The surface this antibody covers has two main parts: a stretch of strand and loop where basic residues sit beside a proline and a tyrosine, and the neighbouring face of a helix. It belongs to the UPF0102 protein KBB46_00415, from the Patescibacteria group.

The target sequence: MAKHNEVGKIGEGIAKEFLMGKGFIFVSANYRKPYGEIDLIFKDISNKYVFIEVKSVSWETPTTGNPSVSHETPHPEENIHPQKIQRLKRVIQTYLVSHEIVGDWQFDVIAVFLDQKNQNAKIRHLKNIILET

The starting antibody Fv: VH: EVQLVQSGAEVKKPGSSVKVSCKASGYNFRIYEISWVRQAPGQGLEWMGEILPALDFSYYAQKFQGRVTITADESTSTAYMELSSLRSEDTAVYYCARDQDPDTWALGYWGQGTLVTVSS VL: NFMLTQPHSVSESPGKTVTISCTRSSGSITDYDVQWYQQRPGSAPTTVIYRNSERPSGVPDRFSGSIDSSSNSASLTISGLKTEDEADYYCQSDSSSEGILVFGGGTKLTVL

Structure prediction before any mutation:
Amino acid sequence: MAKHNEVGKIGEGIAKEFLMGKGFIFVSANYRKPYGEIDLIFKDISNKYVFIEVKSVSWETPTTGNPSVSHETPHPEENIHPQKIQRLKRVIQTYLVSHEIVGDWQFDVIAVFLDQKNQNAKIRHLKNIILET
Amino acid sequence: EVQLVQSGAEVKKPGSSVKVSCKASGYNFRIYEISWVRQAPGQGLEWMGEILPALDFSYYAQKFQGRVTITADESTSTAYMELSSLRSEDTAVYYCARDQDPDTWALGYWGQGTLVTVSS
Amino acid sequence: NFMLTQPHSVSESPGKTVTISCTRSSGSITDYDVQWYQQRPGSAPTTVIYRNSERPSGVPDRFSGSIDSSSNSASLTISGLKTEDEADYYCQSDSSSEGILVFGGGTKLTVL
């Protein structure tokens, strides 16, 4: 329980720093409602709202040391559960209405692969995921 | 100035329903959530559910699921809570409350309360 | 579901400081915001602290809130007690994963 919660918190911090390094403007973290939550909210360099789901996975770098494309690494970001999709749609709509946001927005997934042995992380940023069932 | 003004006290028979109104003023009604909270005599506060008026998104505490309906009318800036199948233990003061701000699950502004008495 | 446990009553003299505790039964207090409400007899509650330690406009700075991860608790501290502070005080928190909003049982503050 504690280690699982700690991995998630570390991953969110890494994702936040990654986006700020790309010039995104941090807006909020952990926006929570009874029917769902949003991990991170940013504005991109064009001032567009970006809602972000962070997926954190413990991962060990292969011993061979080969630089690897992640074709054997899990892709947790690709299979968002249908129930999760509905909750995300509802909470994003709530945020947009409550903050009177009328412009374009997008939903992104950031997968953080934590190599705690080497204190390193790899990031996969999936942009503009469509929230449809 | 944010104000929430509720309908007057009611006396109801067991098995009937009650509908309490909460008229909001001093802010943009459609974009802030309103919760309903009750307080039985001599007891503490109990959250019943909430609504976001602009989207008609309501959410109910599990204890009240099936007996409570929370609605909002944007044209009159009024929220409603209806509780059905009333029992004597539903005797309470019922409050509406608006979120402190859109980013917290905190109740910032409270109505004056509506006493509902359930007796035969 | 989780519970928020408060002492049933506390008392202190005018001008002194009182602290009211609120202990969370499950989940970390640092993961969920804590609010504090004051309710005088016959009146609706009013909010004195939200987001653990923030004061709404009009609430005096002698009201302060804090959290303590080691005891898994929140505290409301009222310094410079006035007779008008005599009221019931409720803490409140949430579990967004369970979709619930929970109040503590309340603490009666007596100013003697």

Antibody residues are marked VH or VL and numbered sequentially along each chain, rather than by an antibody scheme. All structures and binding outcomes here are computed predictions, not measurements. Each mutant is made from, and compared with, the working design, meaning the best so far.

VH Phe57, in CDR-H2, rests against target Arg90 and Gln93. Does leucine in its place increase binding, decrease it or leave it unchanged? Predicted binding decreases. The mutant cannot be placed reliably on the target, so no contacts explain the loss. Leucine may offer neither a flat ring to lie against the arginine nor a polar group to bond with it.

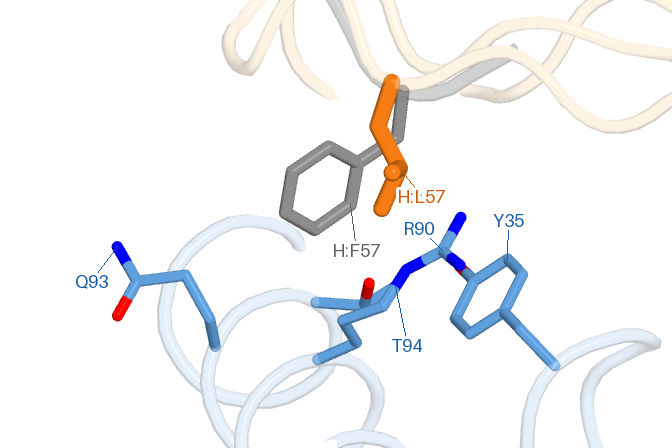
Leucine (orange) in place of VH Phe57 (gray), with target Tyr35, Arg90, Gln93 and Thr94 in blue. Dashes in these pictures mark polar contacts in a single prediction; only those that persist from model to model count as bonds in the text.

In the same loop, VH Ala54 only grazes target Val97. Is binding enhanced by tryptophan in its place? No, it is predicted to be greatly diminished, and no trustworthy bound arrangement emerges. There is probably too little room beside the target helix for such a large ring system.

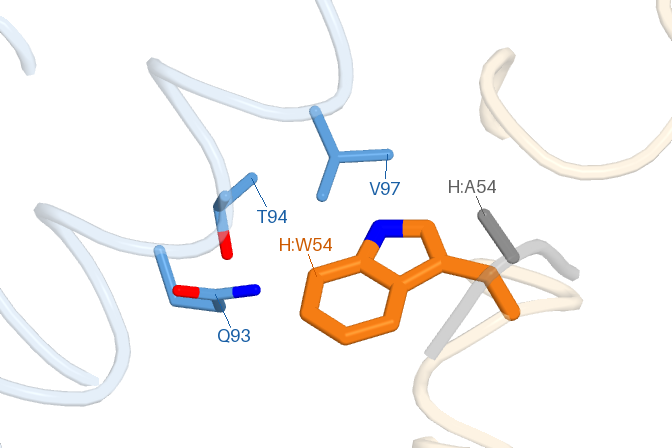
Tryptophan in place of VH Ala54, with target Gln93, Thr94 and Val97.

Now take tyrosine in place of VH Phe57, the ring lying against target Arg90 and Gln93. Which binds more strongly, the mutant or the working design? Neither; they are predicted to be about equivalent. Tyrosine meets the same residues, and its hydroxyl seems to add little, so phenylalanine stays.

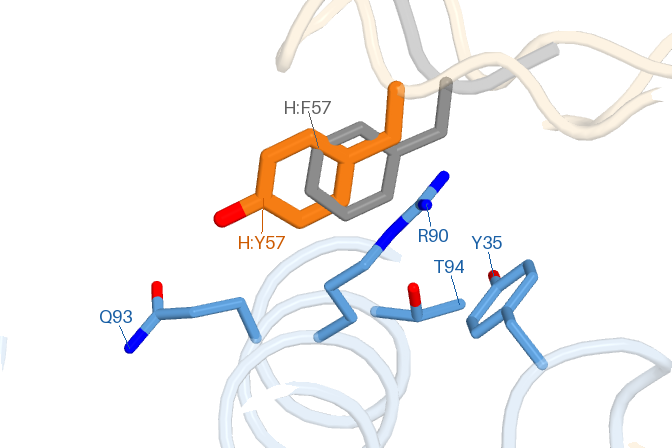
Tyrosine in place of VH Phe57, with target Tyr35, Arg90, Gln93 and Thor94.

Is leucine in place of VH Ala54, at that glancing contact with target Val97, a gain or a loss? It is a large predicted loss, with no dependable model of the complex. Leucine and valine are natural hydrophobic partners, but matching chemistry presumably cannot help where the extra bulk does not fit.

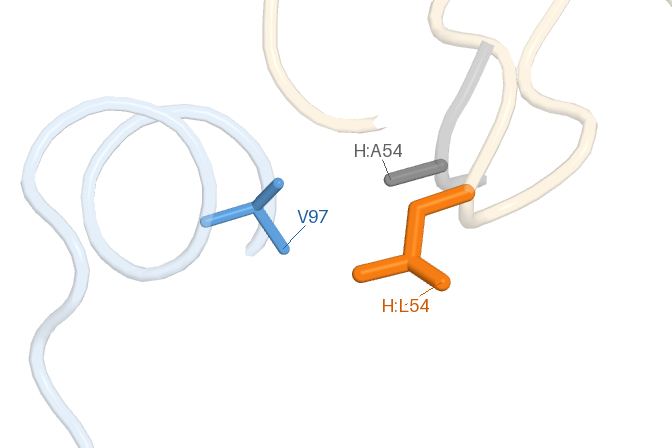
Leucine in place of VH Ala54, with target Val97.

In CDR-H3, VH Asp103 forms a hydrogen bond with target His99. With isoleucine in its place, does binding rise, fall or hold steady? Computed binding falls sharply, and the antibody's position becomes uncertain. An isoleucine side chain cannot form hydrogen bonds, so losing the link to the histidine is a plausible cause.

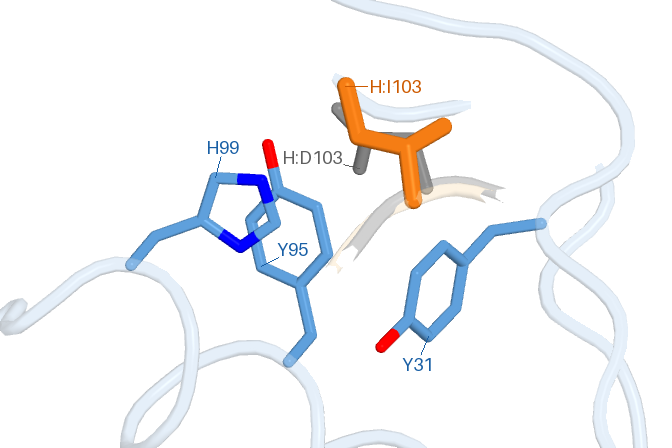
Isoleucine in place of VH Asp103, with target Tyr31, Tyr95 and His99.

VH Tyr59, in CDR-H2, sits against Pro34 and Tyr35 of the target loop. Does leucine in its place improve binding? No, predicted binding is much weaker, and the mutant finds no convincing fit. Aromatic rings stack well against proline, and a shorter, branched side chain probably cannot supply the same broad face.

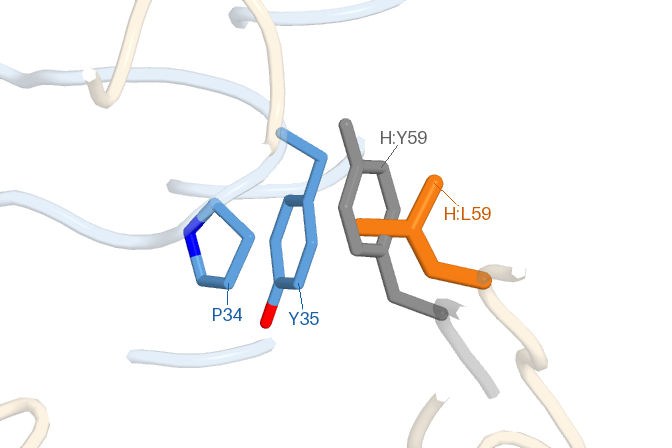
Leucine in place of VH Tyr59, with target Pro34 and Tyr35.

In CDR-L1, VL Asp31 makes a hydrogen bond to target Asn5, a salt bridge to target Lys9 and a backbone hydrogen bond with target Arg32. How does glutamate in its place rank against the working design? They look about level in the prediction, so aspartate stays. The hydrogen bonds survive, while the salt bridge becomes a simple contact, suggesting that this particular charge pairing contributes little.

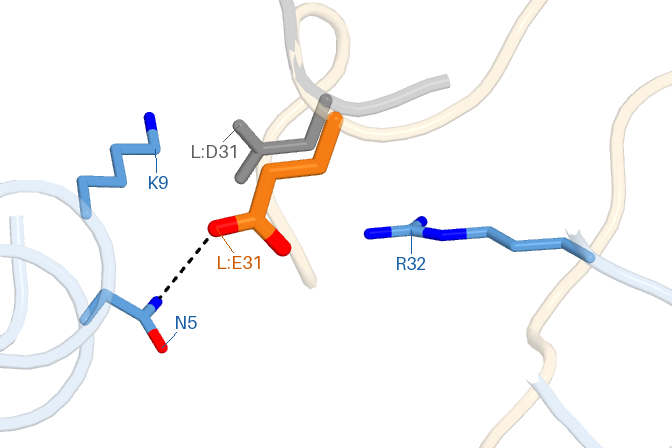
Glutamate in place of VL Asp31, with target Asn5, Lys9 and Arg32.

VH Arg30, in CDR-H1, just brushes target Val97. Would you call lysine in its place a gain or a loss? The prediction is a wash, and arginine is retained. Lysine keeps the positive charge and makes no lasting contact with the target, as might be expected at the rim of an interface.

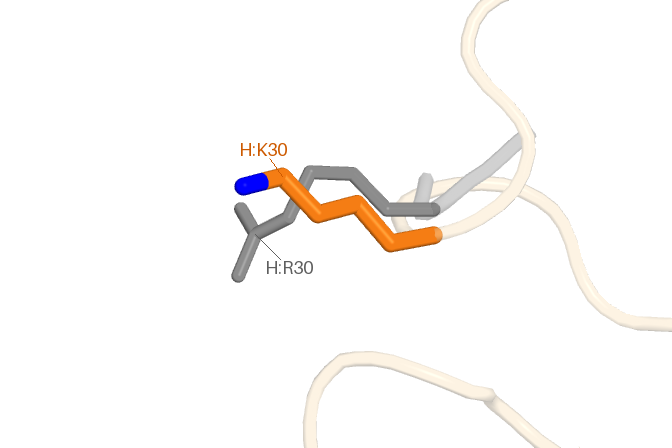
Lysine in place of VH Arg30, with no target residue near enough to be drawn.

Does valine in place of VH Asp103, the hydrogen-bonding partner of target His99, leave binding higher, lower or unchanged? Far lower, according to the prediction, with no reliable structure to inspect. Valine and isoleucine are both nonpolar and branched next to the backbone, so either the missing hydrogen bond or a disturbed loop shape could be responsible.

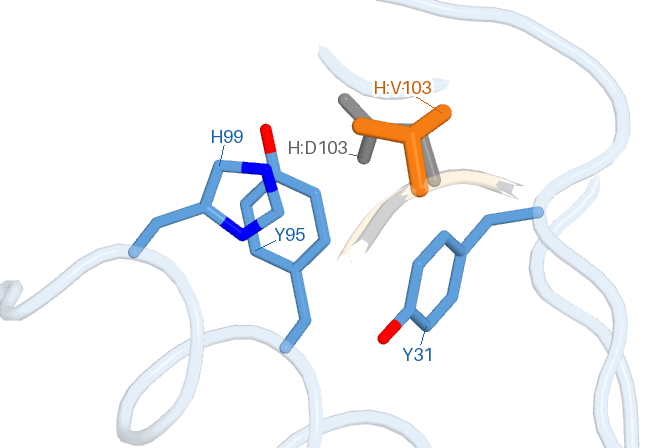
Valine in place of VH Asp103, with target Tyr31, Tyr95 and His99.

VH Ile31, in CDR-H1, leans on target Val97 and Glu100 and shares a backbone hydrogen bond with target Ser98. Is binding enhanced by threonine in its place? No, modelled binding is essentially unaltered, and isoleucine stays. Threonine loses touch with the glutamate but keeps the valine contact and the backbone bond, which may be enough here.

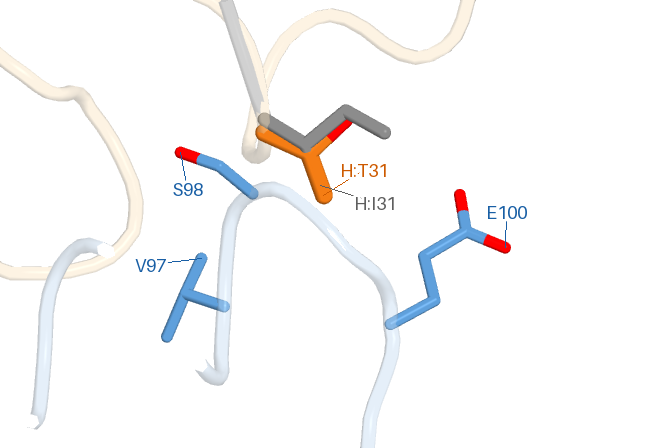
Threonine in place of VH Ile31, with target Val97, Ser98 and Glu100.

Glycine in place of VH Ala54 removes the methyl group from a residue that skims target Val97. Which binds more strongly, this mutant or the working design? The mutant is predicted to be stronger, and it becomes the working design.

Glycine still only skims the valine, but contacts shift around it. VH Phe57 leaves target Gln93 and picks up target Tyr35, VH Ile31 loses its contact with target Val97, and the backbone hydrogen bond between VH Ser58 and target Arg90 disappears. Alongside the tryptophan and leucine results, this suggests a tight turn where a smaller, more flexible residue lets the loop settle better.

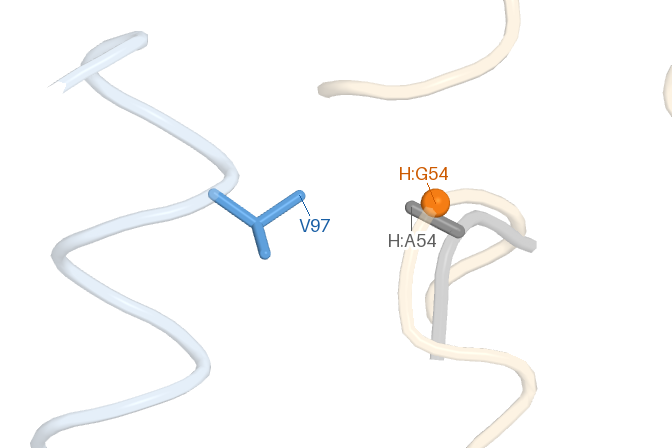
Glycine in place of VH Ala54, with target Val97.

VH Glu33, in CDR-H1, lies along target Lys33, forms a salt bridge with it and hydrogen bonds to target Tyr35. Is histidine in its place a gain or a loss? It is a predicted gain, and the change is carried forward.

Histidine gives up the salt bridge but keeps the other contacts, and VH Pro102 gains a backbone hydrogen bond with the lysine. That lysine already has an acidic partner in VH Asp99, so the glutamate's charge may be dispensable, and a ring may hold the lysine's long side chain in a better position.

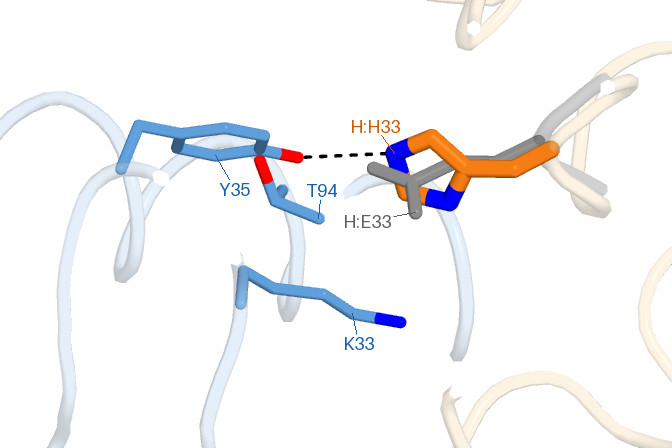
Histidine in place of VH Glu33, with target Lys33, Tyr35 and Thr94.

VH Phe57 now contacts target Tyr35 and Arg90. Does serine in its place strengthen binding, weaken it or make no difference? Predicted binding is about unchanged, so phenylalanine remains. Serine hydrogen bonds to the arginine, and VH Ser58 regains its backbone bond to the same residue. These polar links seem to offset the lost ring. Leucine's side chain has no such option, although that change was made in an earlier working design.

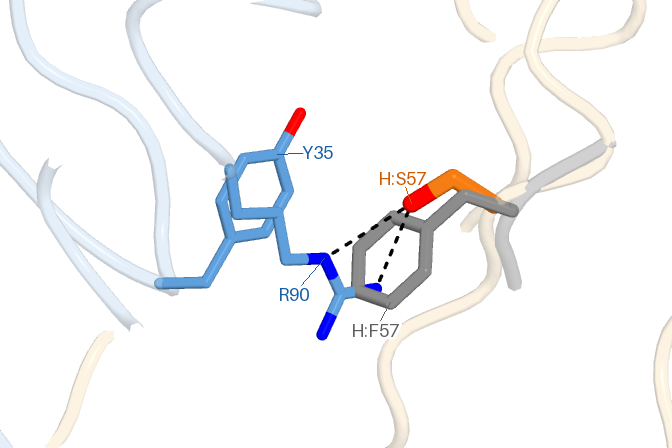
Serine in place of VH Phe57, with target Tyr35 and Arg90.

VH Leu52, in CDR-H2, nestles against Thr94 and Val97 on the target helix. Does valine in its place enhance binding? No, computed binding is greatly diminished. Valine makes only faint contact with those residues and with target Tyr35. Being a carbon shorter, it probably leaves a gap that leucine fills.

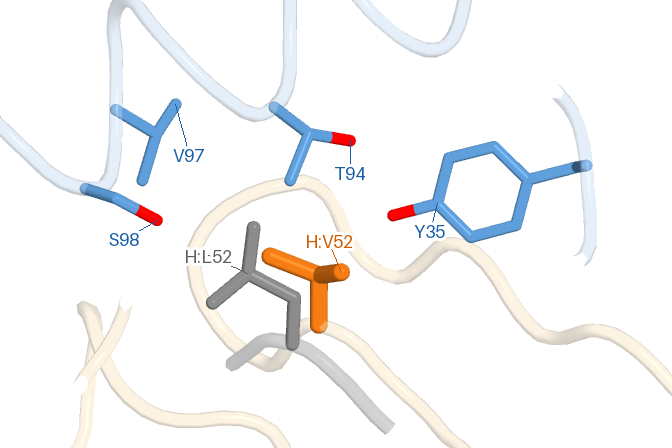
Valine in place of VH Leu52, with target Tyr35, Thr94, Val97 and Ser98.

VL Asp94, in CDR-L3, has no consistent contact with the target. With leucine in its place, which ranks higher, the mutant or the working design? The mutant is expected to bind more strongly, and the change is kept.

Leucine fits against target Arg32, Lys33 and Pro34. Nearby, VH Thr104 gains a backbone hydrogen bond with the lysine, and VH Trp105 trades its contact with the proline for one with the arginine. An acid might seem the obvious partner for a basic patch, but arginine and lysine carry their charges on long hydrocarbon stems. Together with proline, those stems probably make a surface that suits leucine.

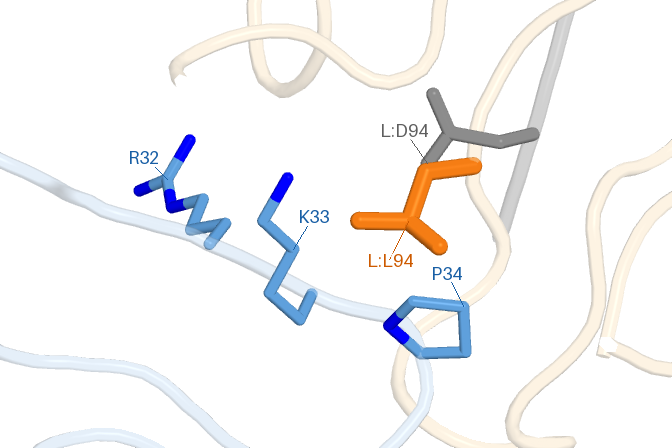
Leucine in place of VL Asp94, with target Arg32, Lys33 and Pro34.

The best design overall combines glycine in place of VH Ala54, histidine in place of VH Glu33 and leucine in place of VL Asp94. It is predicted to bind far better than the starting antibody, and its interface is modelled with confidence.

Its sequence: VH: EVQLVQSGAEVKKPGSSVKVSCKASGYNFRIYHISWVRQAPGQGLEWMGEILPGLDFSYYAQKFQGRVTITADESTSTAYMELSSLRSEDTAVYYCARDQDPDTWALGYWGQGTLVTVSS VL: NFMLTQPHSVSESPGKTVTISCTRSSGSITDYDVQWYQQRPGSAPTTVIYRNSERPSGVPDRFSGSIDSSSNSASLTISGLKTEDEADYYCQSLSSSEGILVFGGGTKLTVL

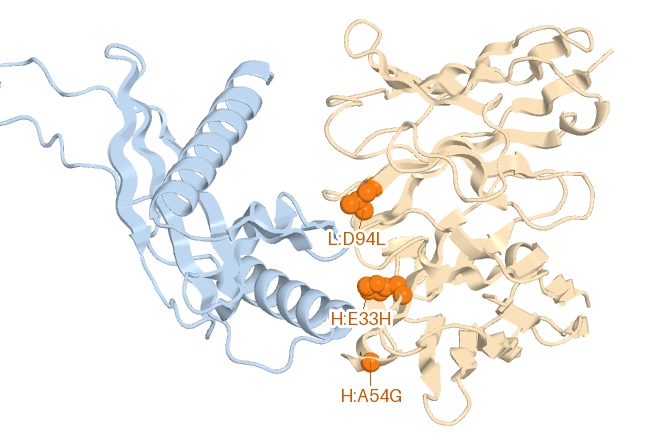
The whole final complex, with the target in pale blue, the antibody in pale orange and the side chains that differ from the start as orange spheres.

The predictions favor a binder that closely surrounds the target stretch from Arg32 to Tyr35. That means a hydrophobic side chain like VL Leu94 alongside it and an aromatic one like VH Tyr59 against its proline and tyrosine. In the best model, target Lys33 meets the ring of VH His33, the charge of VH Asp99 and backbone hydrogen bonds from CDR-H3, while VH Trp105 and VL Tyr32 cover target Arg32.

Along the target helix, the predictions favor the full hydrophobic reach of VH Leu52, the minimal size of VH Gly54 and a polar partner for target His99, as VH Asp103 provides. VH position 57 accepts an aromatic ring or a hydrogen-bonding serine, and VH positions 30 and 31 and VL position 31 tolerate the modest changes tried. The things to avoid are bulk at VH position 54, a shortened side chain at VH position 52, leucine at VH positions 57 or 59, and branched nonpolar residues at VH position 103.